# Shaping a Minibinder for a COQ10 START Domain Protein

A tryptophan on a short stretch of helix is the most distinctive residue of this site on the target, coenzyme Q-binding protein COQ10 START domain-containing protein. The site also offers hydrophobic loops and several lysines and arginines. The binder, 63 residues long, meets it with two helices and their connecting loop.

Target sequence: MSEEIVVKQSMPMRARPEVLYRLALEPRRRAGWDSNLVSAAYAGEPQRLAQNALVDFKFVRRLLGLKFQARYGQLIPSQRGGWEAVRPFGPLEKFSQQWNFKPMPGGTEVTLTVKGTVRYKWIRTQIERVLQNMAVTALMDLQRQVDAPTAQLVEDMGREMAEKQKAEQKAAKNAAKASKRKK

Starting binder: SLEELKKQLAEVFSELDEFLDKVADSNAKSDDDANFSDEDYKTLDDLEARHDKLQKEYEEAAQ

Modelled complex:
């Protein structure tokens, strides 16, 4: 009954700690990148990221479609933050998540710690696998969101092409004016 | 026999998988805040009791 599951996963990411912190901890932004979630929304006041803020989470079907309310704990901007479920739900007696963002050369080492206590000891192994999958998926999705060279490259190329096209249109317009005067 | 008990234990876990799949479908389609109904908890309790009985019998037979 009281045996705690602890899943801890770390990943380097090519983004600043302040960017990653907001993406991971702000509910309004999290559902946009975390494929574990159907939704994340503040459950009353305050409607902002703060200690003791309440947030309703809905998991996707792969995670049993579980729904729960979380209370945010201590928040240290750009360094760490997390939450814990306010009551037992589904197969879980306790459930919590903590994020840690440690600066490193070239980016940030992101650590996600997921903890849970199962209500049914005989299914502990199955629940642990689910929590492991959730933690790995969340980290991979966050890394993909911020450390996606192809997505960034495509955006950069698009801007450069737009600027080049504008420059070419301007040059053609100027050449047409010049040609009209000379010819 | 040990083989029959092993088969019955596998059936309990198969029933658990079917139950979890049903719950996942229900939760995905529902706006209800409850993840498990009282009936769902009863089902888990019954599966646990059956598992624990079979596991004990299996361990005793394997001695």
């Amino acid at each position: 009954m009281s045996e705690e599951i602890v899943v801890k996963q770390s990943m380097p990411m090519r983004a600043r700690p302040e960017v990653l912190y907001r993406l991971a901890l702000e509910p309004r932004r999290r559902a946009g990148w975390d494929s574990n979630l159907v939704s994340a929304a503040y459950a009353g006041e305050p409607q902002r990221l703060a200690q003791n803020a309440l947030v309703d989470f809905k998991f996707v079907r792969r995670l049993l479609g579980l729904k729960f309310q979380a209370r945010y704990g201590q928040l240290i901007p750009s360094q760490r933050g997390g939450w814990e479920a306010v009551r037992p739900f589904g197969p879980l007696e306790k459930f919590s998540q903590q994020w840690n963002f440690k600066p490193m050369p070239g980016g940030t080492e992101v650590t996600l710690t997921v903890k849970g206590t199962v209500r049914y000891k005989w299914i502990r192994t199955q629940i642990e696998r689910v929590l492991q999958n959730m933690a790995v998926t969340a980290l991979m999705d966050l890394q993909r969101q911020v450390d996606a060279p192809t997505a960034q490259l495509v955006e950069d190329m698009g801007r450069e092409m737009a600027e080049k096209q504008k420059a070419e249109q301007k040059a053609a317009k100027n050449a047409a004016k010049a040609s009209k005067r000379k010819k | 026999s040990l083989e029959e008990l092993k088969k019955q234990l596998a059936e309990v876990f198969s029933e658990l998988d079917e139950f979890l799949d049903k719950v996942a479908d229900s939760n995905a389609k529902s706006d209800d805040d409850a993840n498990f109904s009282d009936e769902d908890y009863k089902t888990l309790d019954d599966l646990e009791a059956r598992h624990d009985k079979l596991q004990k019998e299996y361990e005793e037979a394997a001695q």

All structures and outcomes here are computed, with each change's effect deduced from a predicted interface rather than measured. Each mutant is made from the parent sequence, the best design so far. Residues mentioned with numbers up to 56 are the binder's, and those from 58 upward are the target's.

## Mutant 1

Problem: Glutamate 48 and histidine 51, in the binder's second helix, both rest against target Trp122. If we change both to isoleucine, should we expect the binder to improve?

Solution: No, expect a steep decline. The mutant cannot be placed reliably on the target. Isoleucine is hydrophobic, but this spot may need the shape or hydrogen bonding of at least one original residue.

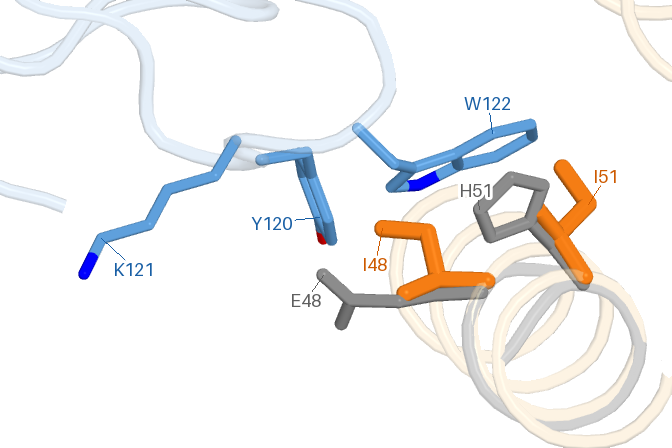
Glutamate 48 and histidine 51 to isoleucine, overlaid on the parent's pose, with old side chains gray, new ones orange, and target Tyr120, Lys121 and Trp122 blue. The close-ups each come from a single predicted structure, whose polar contacts are dashed; the description keeps to bonds found in a majority of the models.

## Mutant 2

Problem: Does binding get worse or better with aspartate 25 to glutamine, asparagine 35 to histidine, phenylalanine 36 to valine and leucine 44 to phenylalanine? Asp25 forms a salt bridge with Arg61, Asn35 contacts Leu66 and Lys67, Phe36 covers Gly90 and Pro91, and Leu44 meets Tyr120.

Solution: Much worse, the prediction says. No dependable complex emerges, and the blame cannot be divided among the four substitutions.

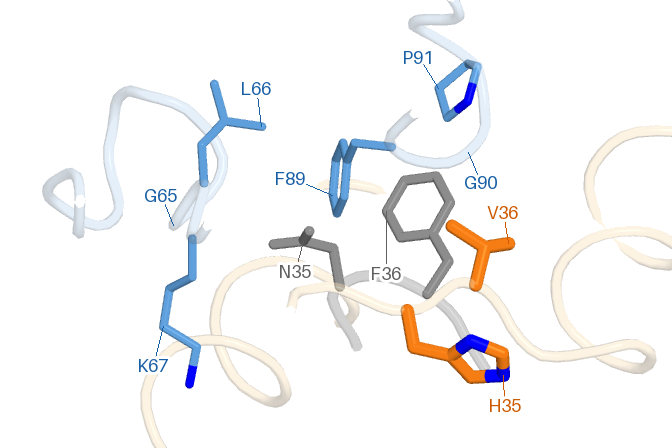
Asparagine 35 to histidine and phenylalanine 36 to valine, beside target Leu66, Lys67, Gly90 and Pro91.

## Mutant 3

Problem: In the second helix, Leu44 lies against Tyr120, while Asp52 has no lasting target contact. Does pairing leucine 44 to serine with aspartate 52 to asparagine do anything to binding?

Solution: Yes, it strengthens predicted binding, and this becomes the parent sequence. Ser44 still meets Tyr120, and Asn52 grazes Trp122. Ala34 replaces Asp32 in bonding to Lys67, Asn27's backbone switches from Lys67 to Lys58, and Leu16 leaves Ile123. The gain may reflect this resettling, with neither substitution isolated as its cause.

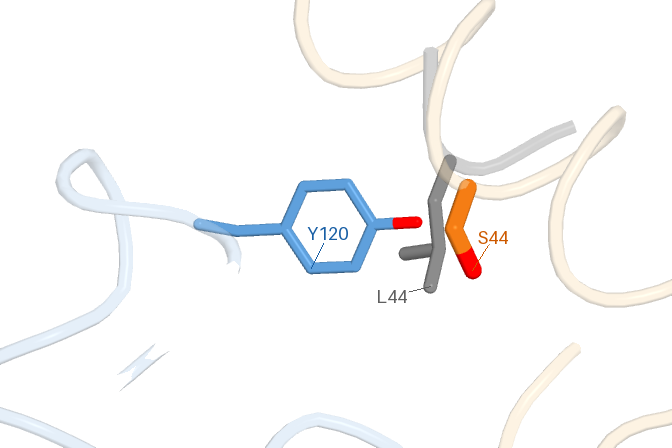
Leucine 44 to serine, beside target Tyr120.

## Mutant 4

Problem: Phe13, in the first helix, leans on Trp122, and loop residue Asp31 pairs with Lys58. In which direction do phenylalanine 13 to proline and aspartate 31 to asparagine push binding?

Solution: Sharply downward, as modelled. Pro13 only brushes Gln126, Asn31 has no stable partner, and Asn27 and Ala34 lose their lysine contacts, although Leu16 and Leu20 gain some packing. Proline plausibly distorts the helix, and neutral asparagine cannot form a salt bridge.

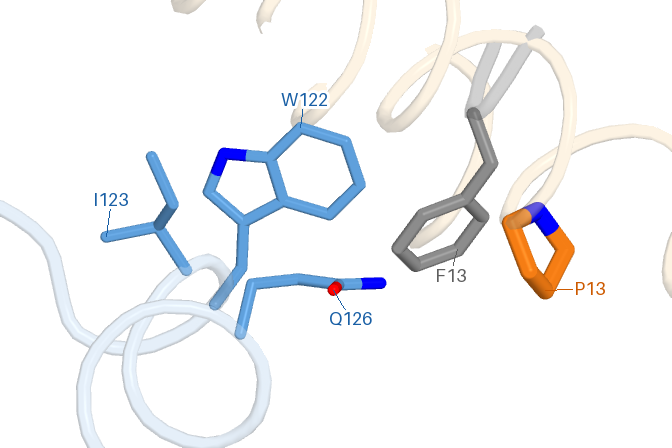
Phenylalanine 13 to proline, beside target Trp122, Ile123 and Gln126.

## Mutant 5

Problem: Ala28 touches Arg61, and Asp31 pairs with Lys58. Claim: a mutant with alanine 28 to valine and aspartate 31 to glutamate binds about as well as the parent sequence. True or false?

Solution: False; it is predicted to bind worse. Val28 still touches Arg61, but Glu31 merely skims Lys67, which now bonds to Ser30 and Asp32 instead of Ala34. Asn27 also loses Lys58. Keeping the charge apparently does not guarantee keeping the loop's arrangement, though valine may contribute.

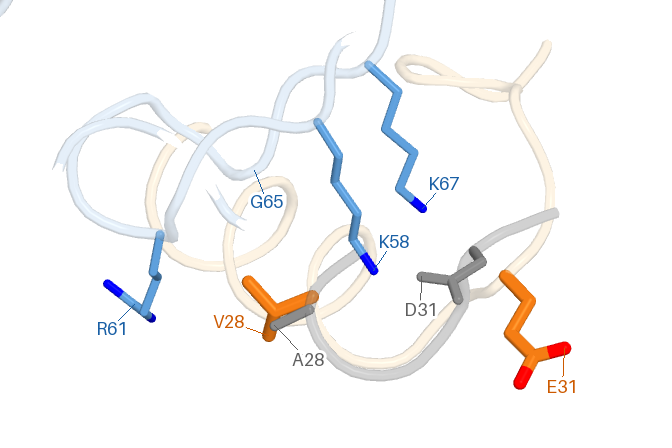
Alanine 28 to valine and aspartate 31 to glutamate, beside target Lys58, Arg61 and Lys67.

## Mutant 6

Problem: Asn27 contacts Lys58, Leu64 and Gly65, Asn35 contacts Phe89 and Gly90, Ser44 meets Tyr120, and Asn52 grazes Trp122. If we introduce asparagine 27 to glutamate, asparagine 35 to isoleucine, serine 44 to arginine and asparagine 52 to leucine, should we expect improvement?

Solution: No, expect a large decline, with no trustworthy binding arrangement. Asn27 and Asn35 both hydrogen-bond to target backbone, and one possible cause is that their replacements' side chains cannot donate such bonds.

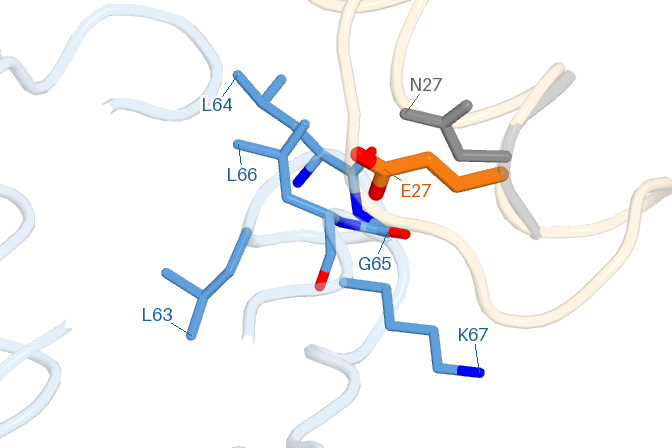
Asparagine 27 to glutamate, overlaid on the parent's pose beside target Leu64, Gly65 and Lys67.

## Mutant 7

Problem: Asn35 touches Phe89 and hydrogen-bonds to Gly90's backbone, while Ser44 meets Tyr120. Can you tell whether binding gets worse or better with asparagine 35 to leucine and serine 44 to isoleucine?

Solution: Far worse, by computation. Leu35 nestles against Leu66, Phe89 and Gly90, and Ile44 keeps Tyr120. However, the Gly90 bond disappears, Ala34 leaves Lys67, and Phe36 leaves Leu66. Hydrophobic contact seems a poor replacement for a bond that may position the loop.

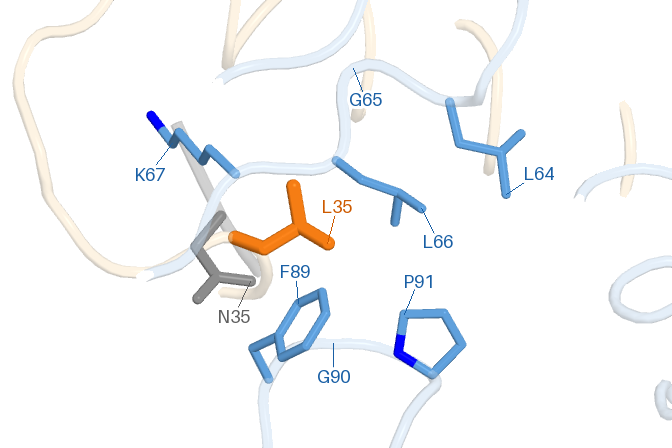
Asparagine 35 to leucine, beside target Leu66, Phe89 and Gly90.

## Mutant 8

Problem: Leu20 presses on Leu64, Ser30 and Asp31 hold Lys58, and His51 lies against Trp122. Do leucine 20 to alanine, serine 30 to alanine, aspartate 31 to threonine and histidine 51 to serine affect binding at all?

Solution: Yes, they greatly weaken predicted binding, leaving the binder's position uncertain. Shrinking side chains at two separate patches while removing a salt bridge probably takes away too much support.

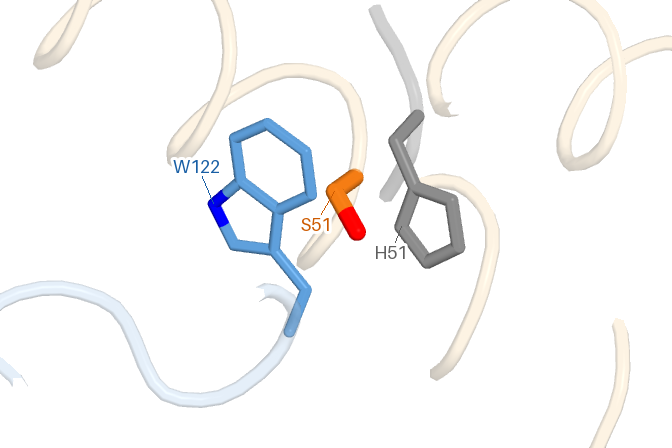
Histidine 51 to serine, beside target Trp122.

## Mutant 9

Problem: Leu16 meets Trp122, Val23 brushes Leu64, Ala34 holds Lys67, and Asp45 hydrogen-bonds to Tyr120. In which direction do leucine 16 to phenylalanine, valine 23 to aspartate, alanine 34 to leucine and aspartate 45 to tyrosine push binding?

Solution: Far downward, in the prediction, with no reliable complex to inspect. A new charge near hydrophobic Leu64 and the removal of Asp45 are both reasonable suspects.

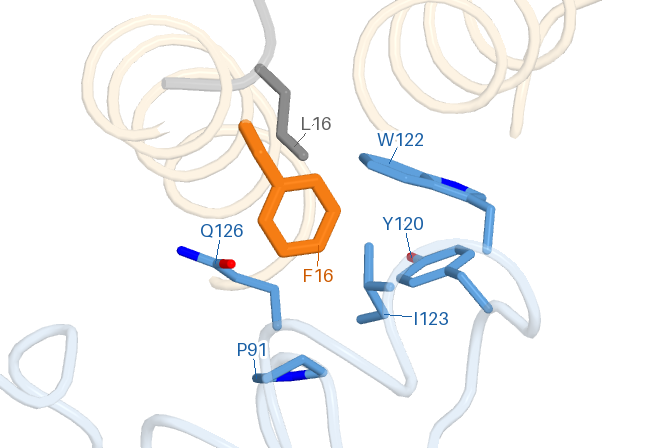
Leucine 16 to phenylalanine, beside target Trp122, Ile123 and Gln126.

## Mutant 10

Problem: Asp25 pairs with Arg61, Phe36 covers Leu66, Gly90 and Pro91, Asp45 bonds to Tyr120, and Asn52 grazes Trp122. Claim: aspartate 25 to arginine, phenylalanine 36 to methionine, aspartate 45 to alanine and asparagine 52 to glycine leave binding about equal. True or false?

Solution: False; modelled binding is far worse. The binder shifts, none of the new residues keeps a stable contact, and other links to Arg61 and Lys58 vanish. Repulsion between Arg25 and target Arg61 may be one cause.

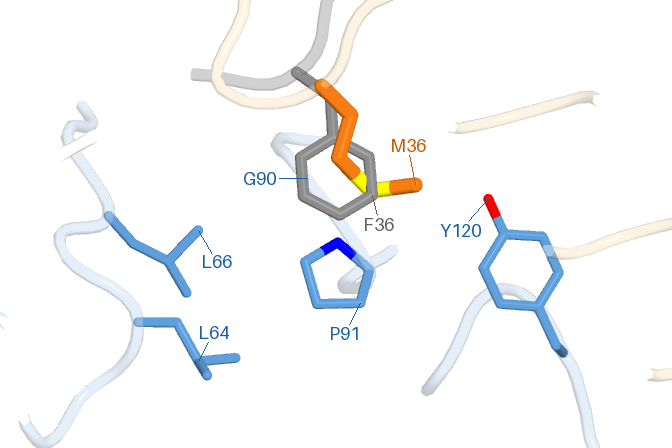
Phenylalanine 36 to methionine, beside target Leu66, Gly90 and Pro91.

## Mutant 11

Problem: Phe36 covers Leu66, Gly90 and Pro91, and His51 flanks Trp122. If we introduce phenylalanine 36 to asparagine and histidine 51 to alanine, should we expect improvement?

Solution: No, expect a severe decline. The model finds no convincing placement. Both substitutions remove flat rings, and either or both may supply packing that the interface depends on.

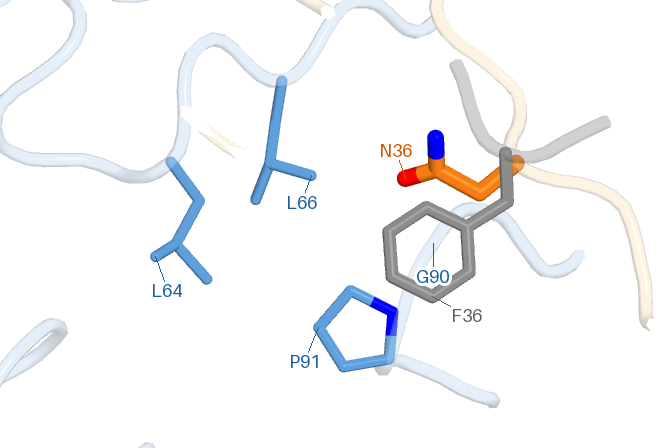
Phenylalanine 36 to asparagine, beside target Leu64, Leu66, Gly90 and Pro91.

## Mutant 12

Problem: Ala28 touches Arg61 and Ala34 holds Lys67, while Asp33 and Lys56 lack lasting target contacts. Does binding get worse or better with alanine 28 to glutamate, aspartate 33 to alanine, alanine 34 to glycine and lysine 56 to alanine?

Solution: Better, the prediction says, and all four enter the parent sequence. Glu28 keeps the contact with Arg61 and adds a salt bridge, while the other three new residues make no stable contact. The extra charge pair is a likely contributor, though it is not tested alone.

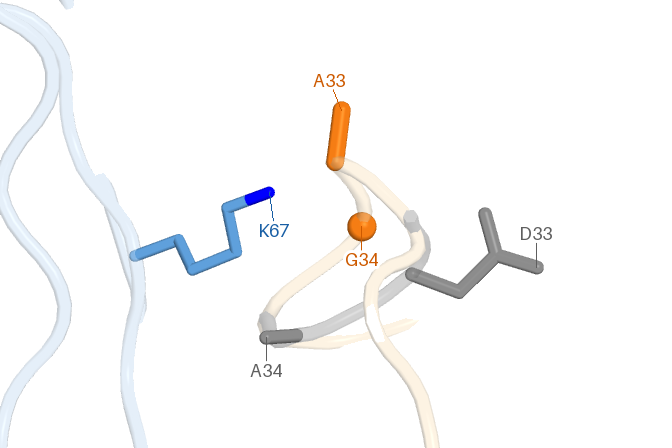
Alanine 34 to glycine and aspartate 33 to alanine near target Lys67, with the old binder overlaid on the new pose.

## Mutant 13

Problem: Leu16 meets Trp122 and Ser44 meets Tyr120, while Glu11 and Phe19 have no regular target partner. Do glutamate 11 to glutamine, leucine 16 to phenylalanine, phenylalanine 19 to valine and serine 44 to leucine do anything to binding?

Solution: Not really; the computed effect is neutral, so the parent sequence stays. Phe16 reaches Trp122 and Ile123, Leu44 meets Tyr120, and Phe36 gains Leu64, but Leu47 loses Trp122. Gains and losses may cancel.

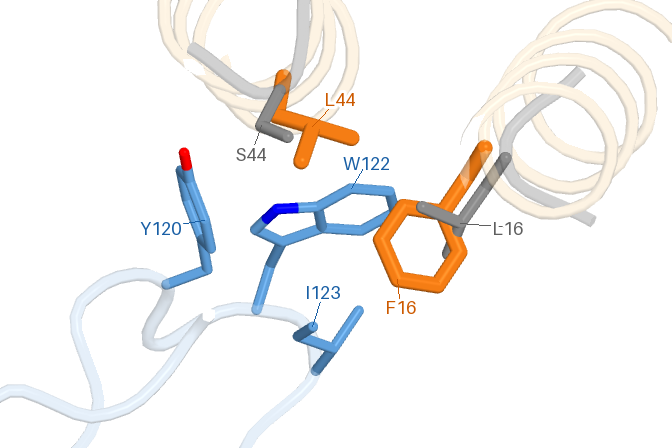
Leucine 16 to phenylalanine and serine 44 to leucine, beside target Tyr120, Trp122 and Ile123.

## Mutant 14

Problem: Glu28 pairs with Arg61, while Asp45 pairs with Arg119 and hydrogen-bonds to Tyr120. In which direction do glutamate 28 to alanine and aspartate 45 to isoleucine push binding?

Solution: Steeply downward, as predicted. Ala28 only skims Lys58, Ile45 has no stable partner, Asn35 loses its Gly90 bond, and Phe36 leaves Leu66. Earlier parents manage with Ala28, which suggests, without proving, that replacing Asp45 is costly.

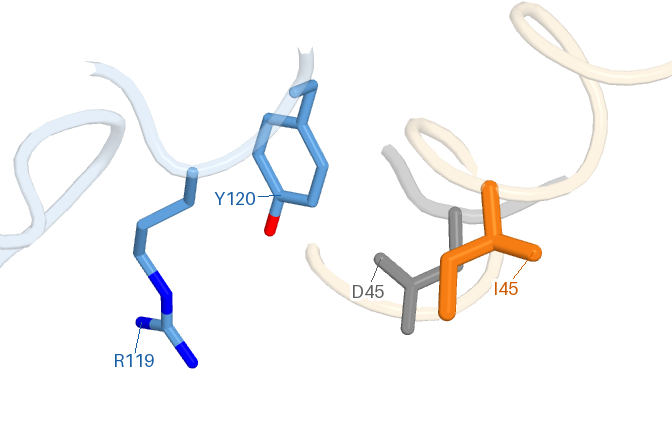
Aspartate 45 to isoleucine, beside target Arg119 and Tyr120.

## Mutant 15

Problem: Phe36 covers Leu66, Gly90 and Pro91, while Glu48 lies along Tyr120 and Trp122 and bonds to Lys121's backbone. Claim: phenylalanine 36 to histidine with glutamate 48 to aspartate leaves binding about equal. True or false?

Solution: False; expected binding is far worse, and no credible complex forms. Both changes look conservative, but histidine is more polar than phenylalanine, and aspartate, one carbon shorter than glutamate, may not reach the backbone.

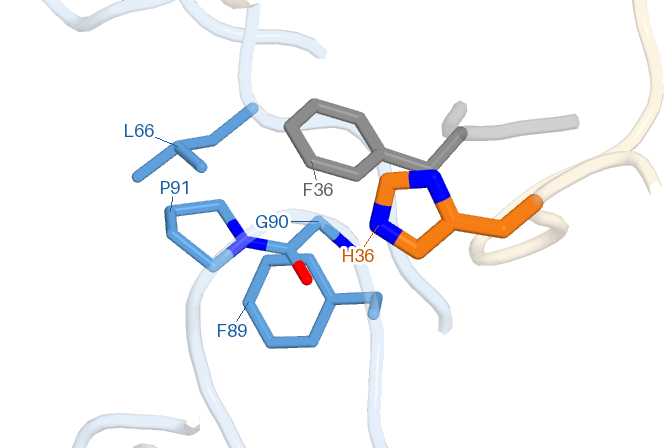
Phenylalanine 36 to histidine, beside target Leu66, Phe89, Gly90 and Pro91.

## Mutant 16

Problem: Phe13 and Leu16 both press on Trp122 from the first helix. If we introduce phenylalanine 13 to tyrosine and leucine 16 to glycine, should we expect improvement?

Solution: Yes, improvement is expected, and this becomes the parent sequence. Tyr13 keeps Trp122, which Gly16 hardly reaches. Phe19 and Leu20 now meet the tryptophan, and Leu20 also gains Ile123, although Val12 loses Trp122, Phe36 loses Leu66, and Asp45 loses Arg119. Glycine usually destabilizes helices, but here it may make room for neighbors to close in. Tyrosine's share is unknown.

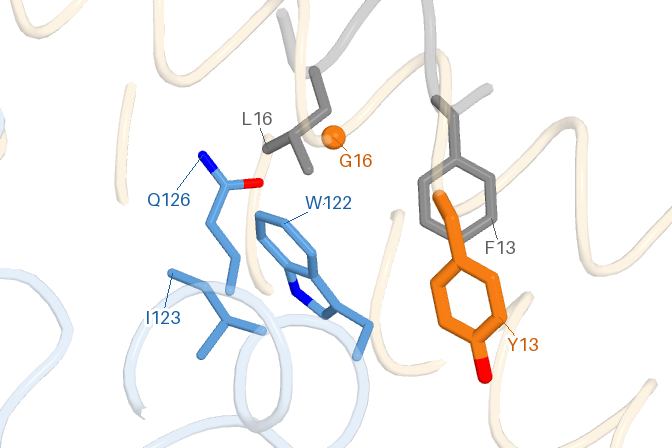
Phenylalanine 13 to tyrosine and leucine 16 to glycine, beside target Trp122, Ile123 and Gln126.

## Mutant 17

Problem: Asp31 now bonds through its backbone to Lys67, which Asp32 lightly touches. Can you tell whether binding gets worse or better with aspartate 31 to proline and aspartate 32 to glutamate?

Solution: Most likely neither, by prediction, so the parent sequence stays. Pro31 brushes Lys58 and Lys67, and Glu32 brushes Lys67. Asn35 loses its bond to Lys67, perhaps offset by a new one between Asp17 and Gln126.

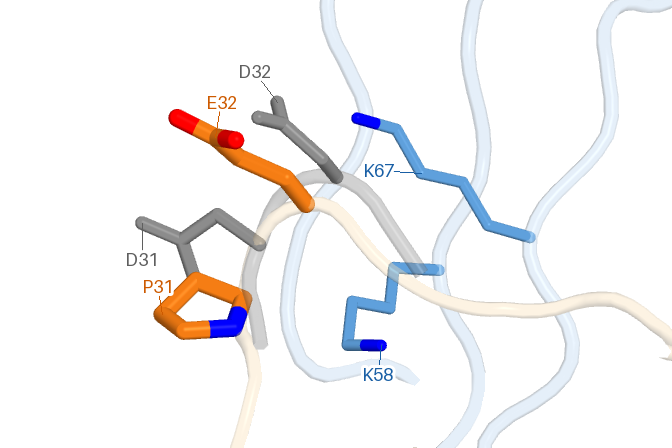
Aspartate 31 to proline and aspartate 32 to glutamate, beside target Lys58 and Lys67.

## What the target wants

The best design is mutant 16, which also carries the substitutions of mutants 3 and 12. Its interface is confidently modelled, and its predicted binding is far better than the starting binder's.

Final binder: SLEELKKQLAEVYSEGDEFLDKVADSNEKSDDAGNFSDEDYKTSDDLEARHNKLQAEYEEAAQ

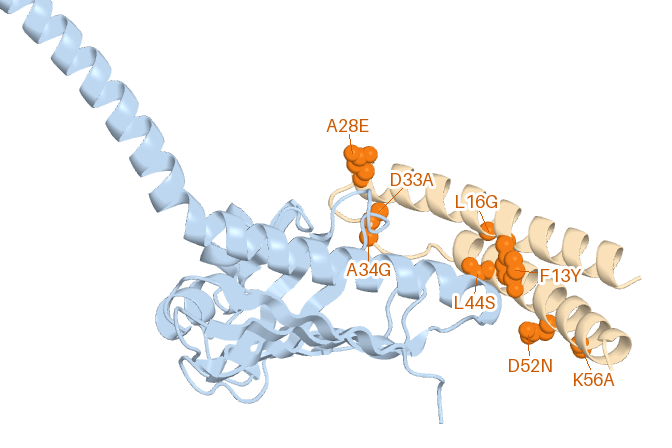
The whole final complex, with the target pale blue, the binder pale orange, and side chains that differ from the start as orange spheres.

The predictions favor enclosing target Trp122 from both binder helices, using rings and hydrophobic side chains at Tyr13, Phe19, Leu20, Leu47 and His51, plus a Glu48 long enough to hydrogen-bond to the target backbone. Bulk is not needed everywhere: small residues at 16 and 44 accompany gains, although larger ones can be tolerated.

They also favor acidic side chains at binder positions 21, 25 and 28 around target Arg61, and at 45 beside Tyr120. Along the target's loops, the preferred binder offers hydrogen-bonding asparagines at 27 and 35, a hydrophobic ring at 36 against Gly90 and Pro91, and Tyr41 against Gly90 and Arg119. Positions 32 to 34 appear more forgiving, and tolerance at 31 may depend on context.

The predictions discourage proline at 13, a positive charge facing Arg61, and replacing Asn35, Phe36, Asp45, Glu48 or His51. Because every mutant combines substitutions, each of these preferences remains an inference.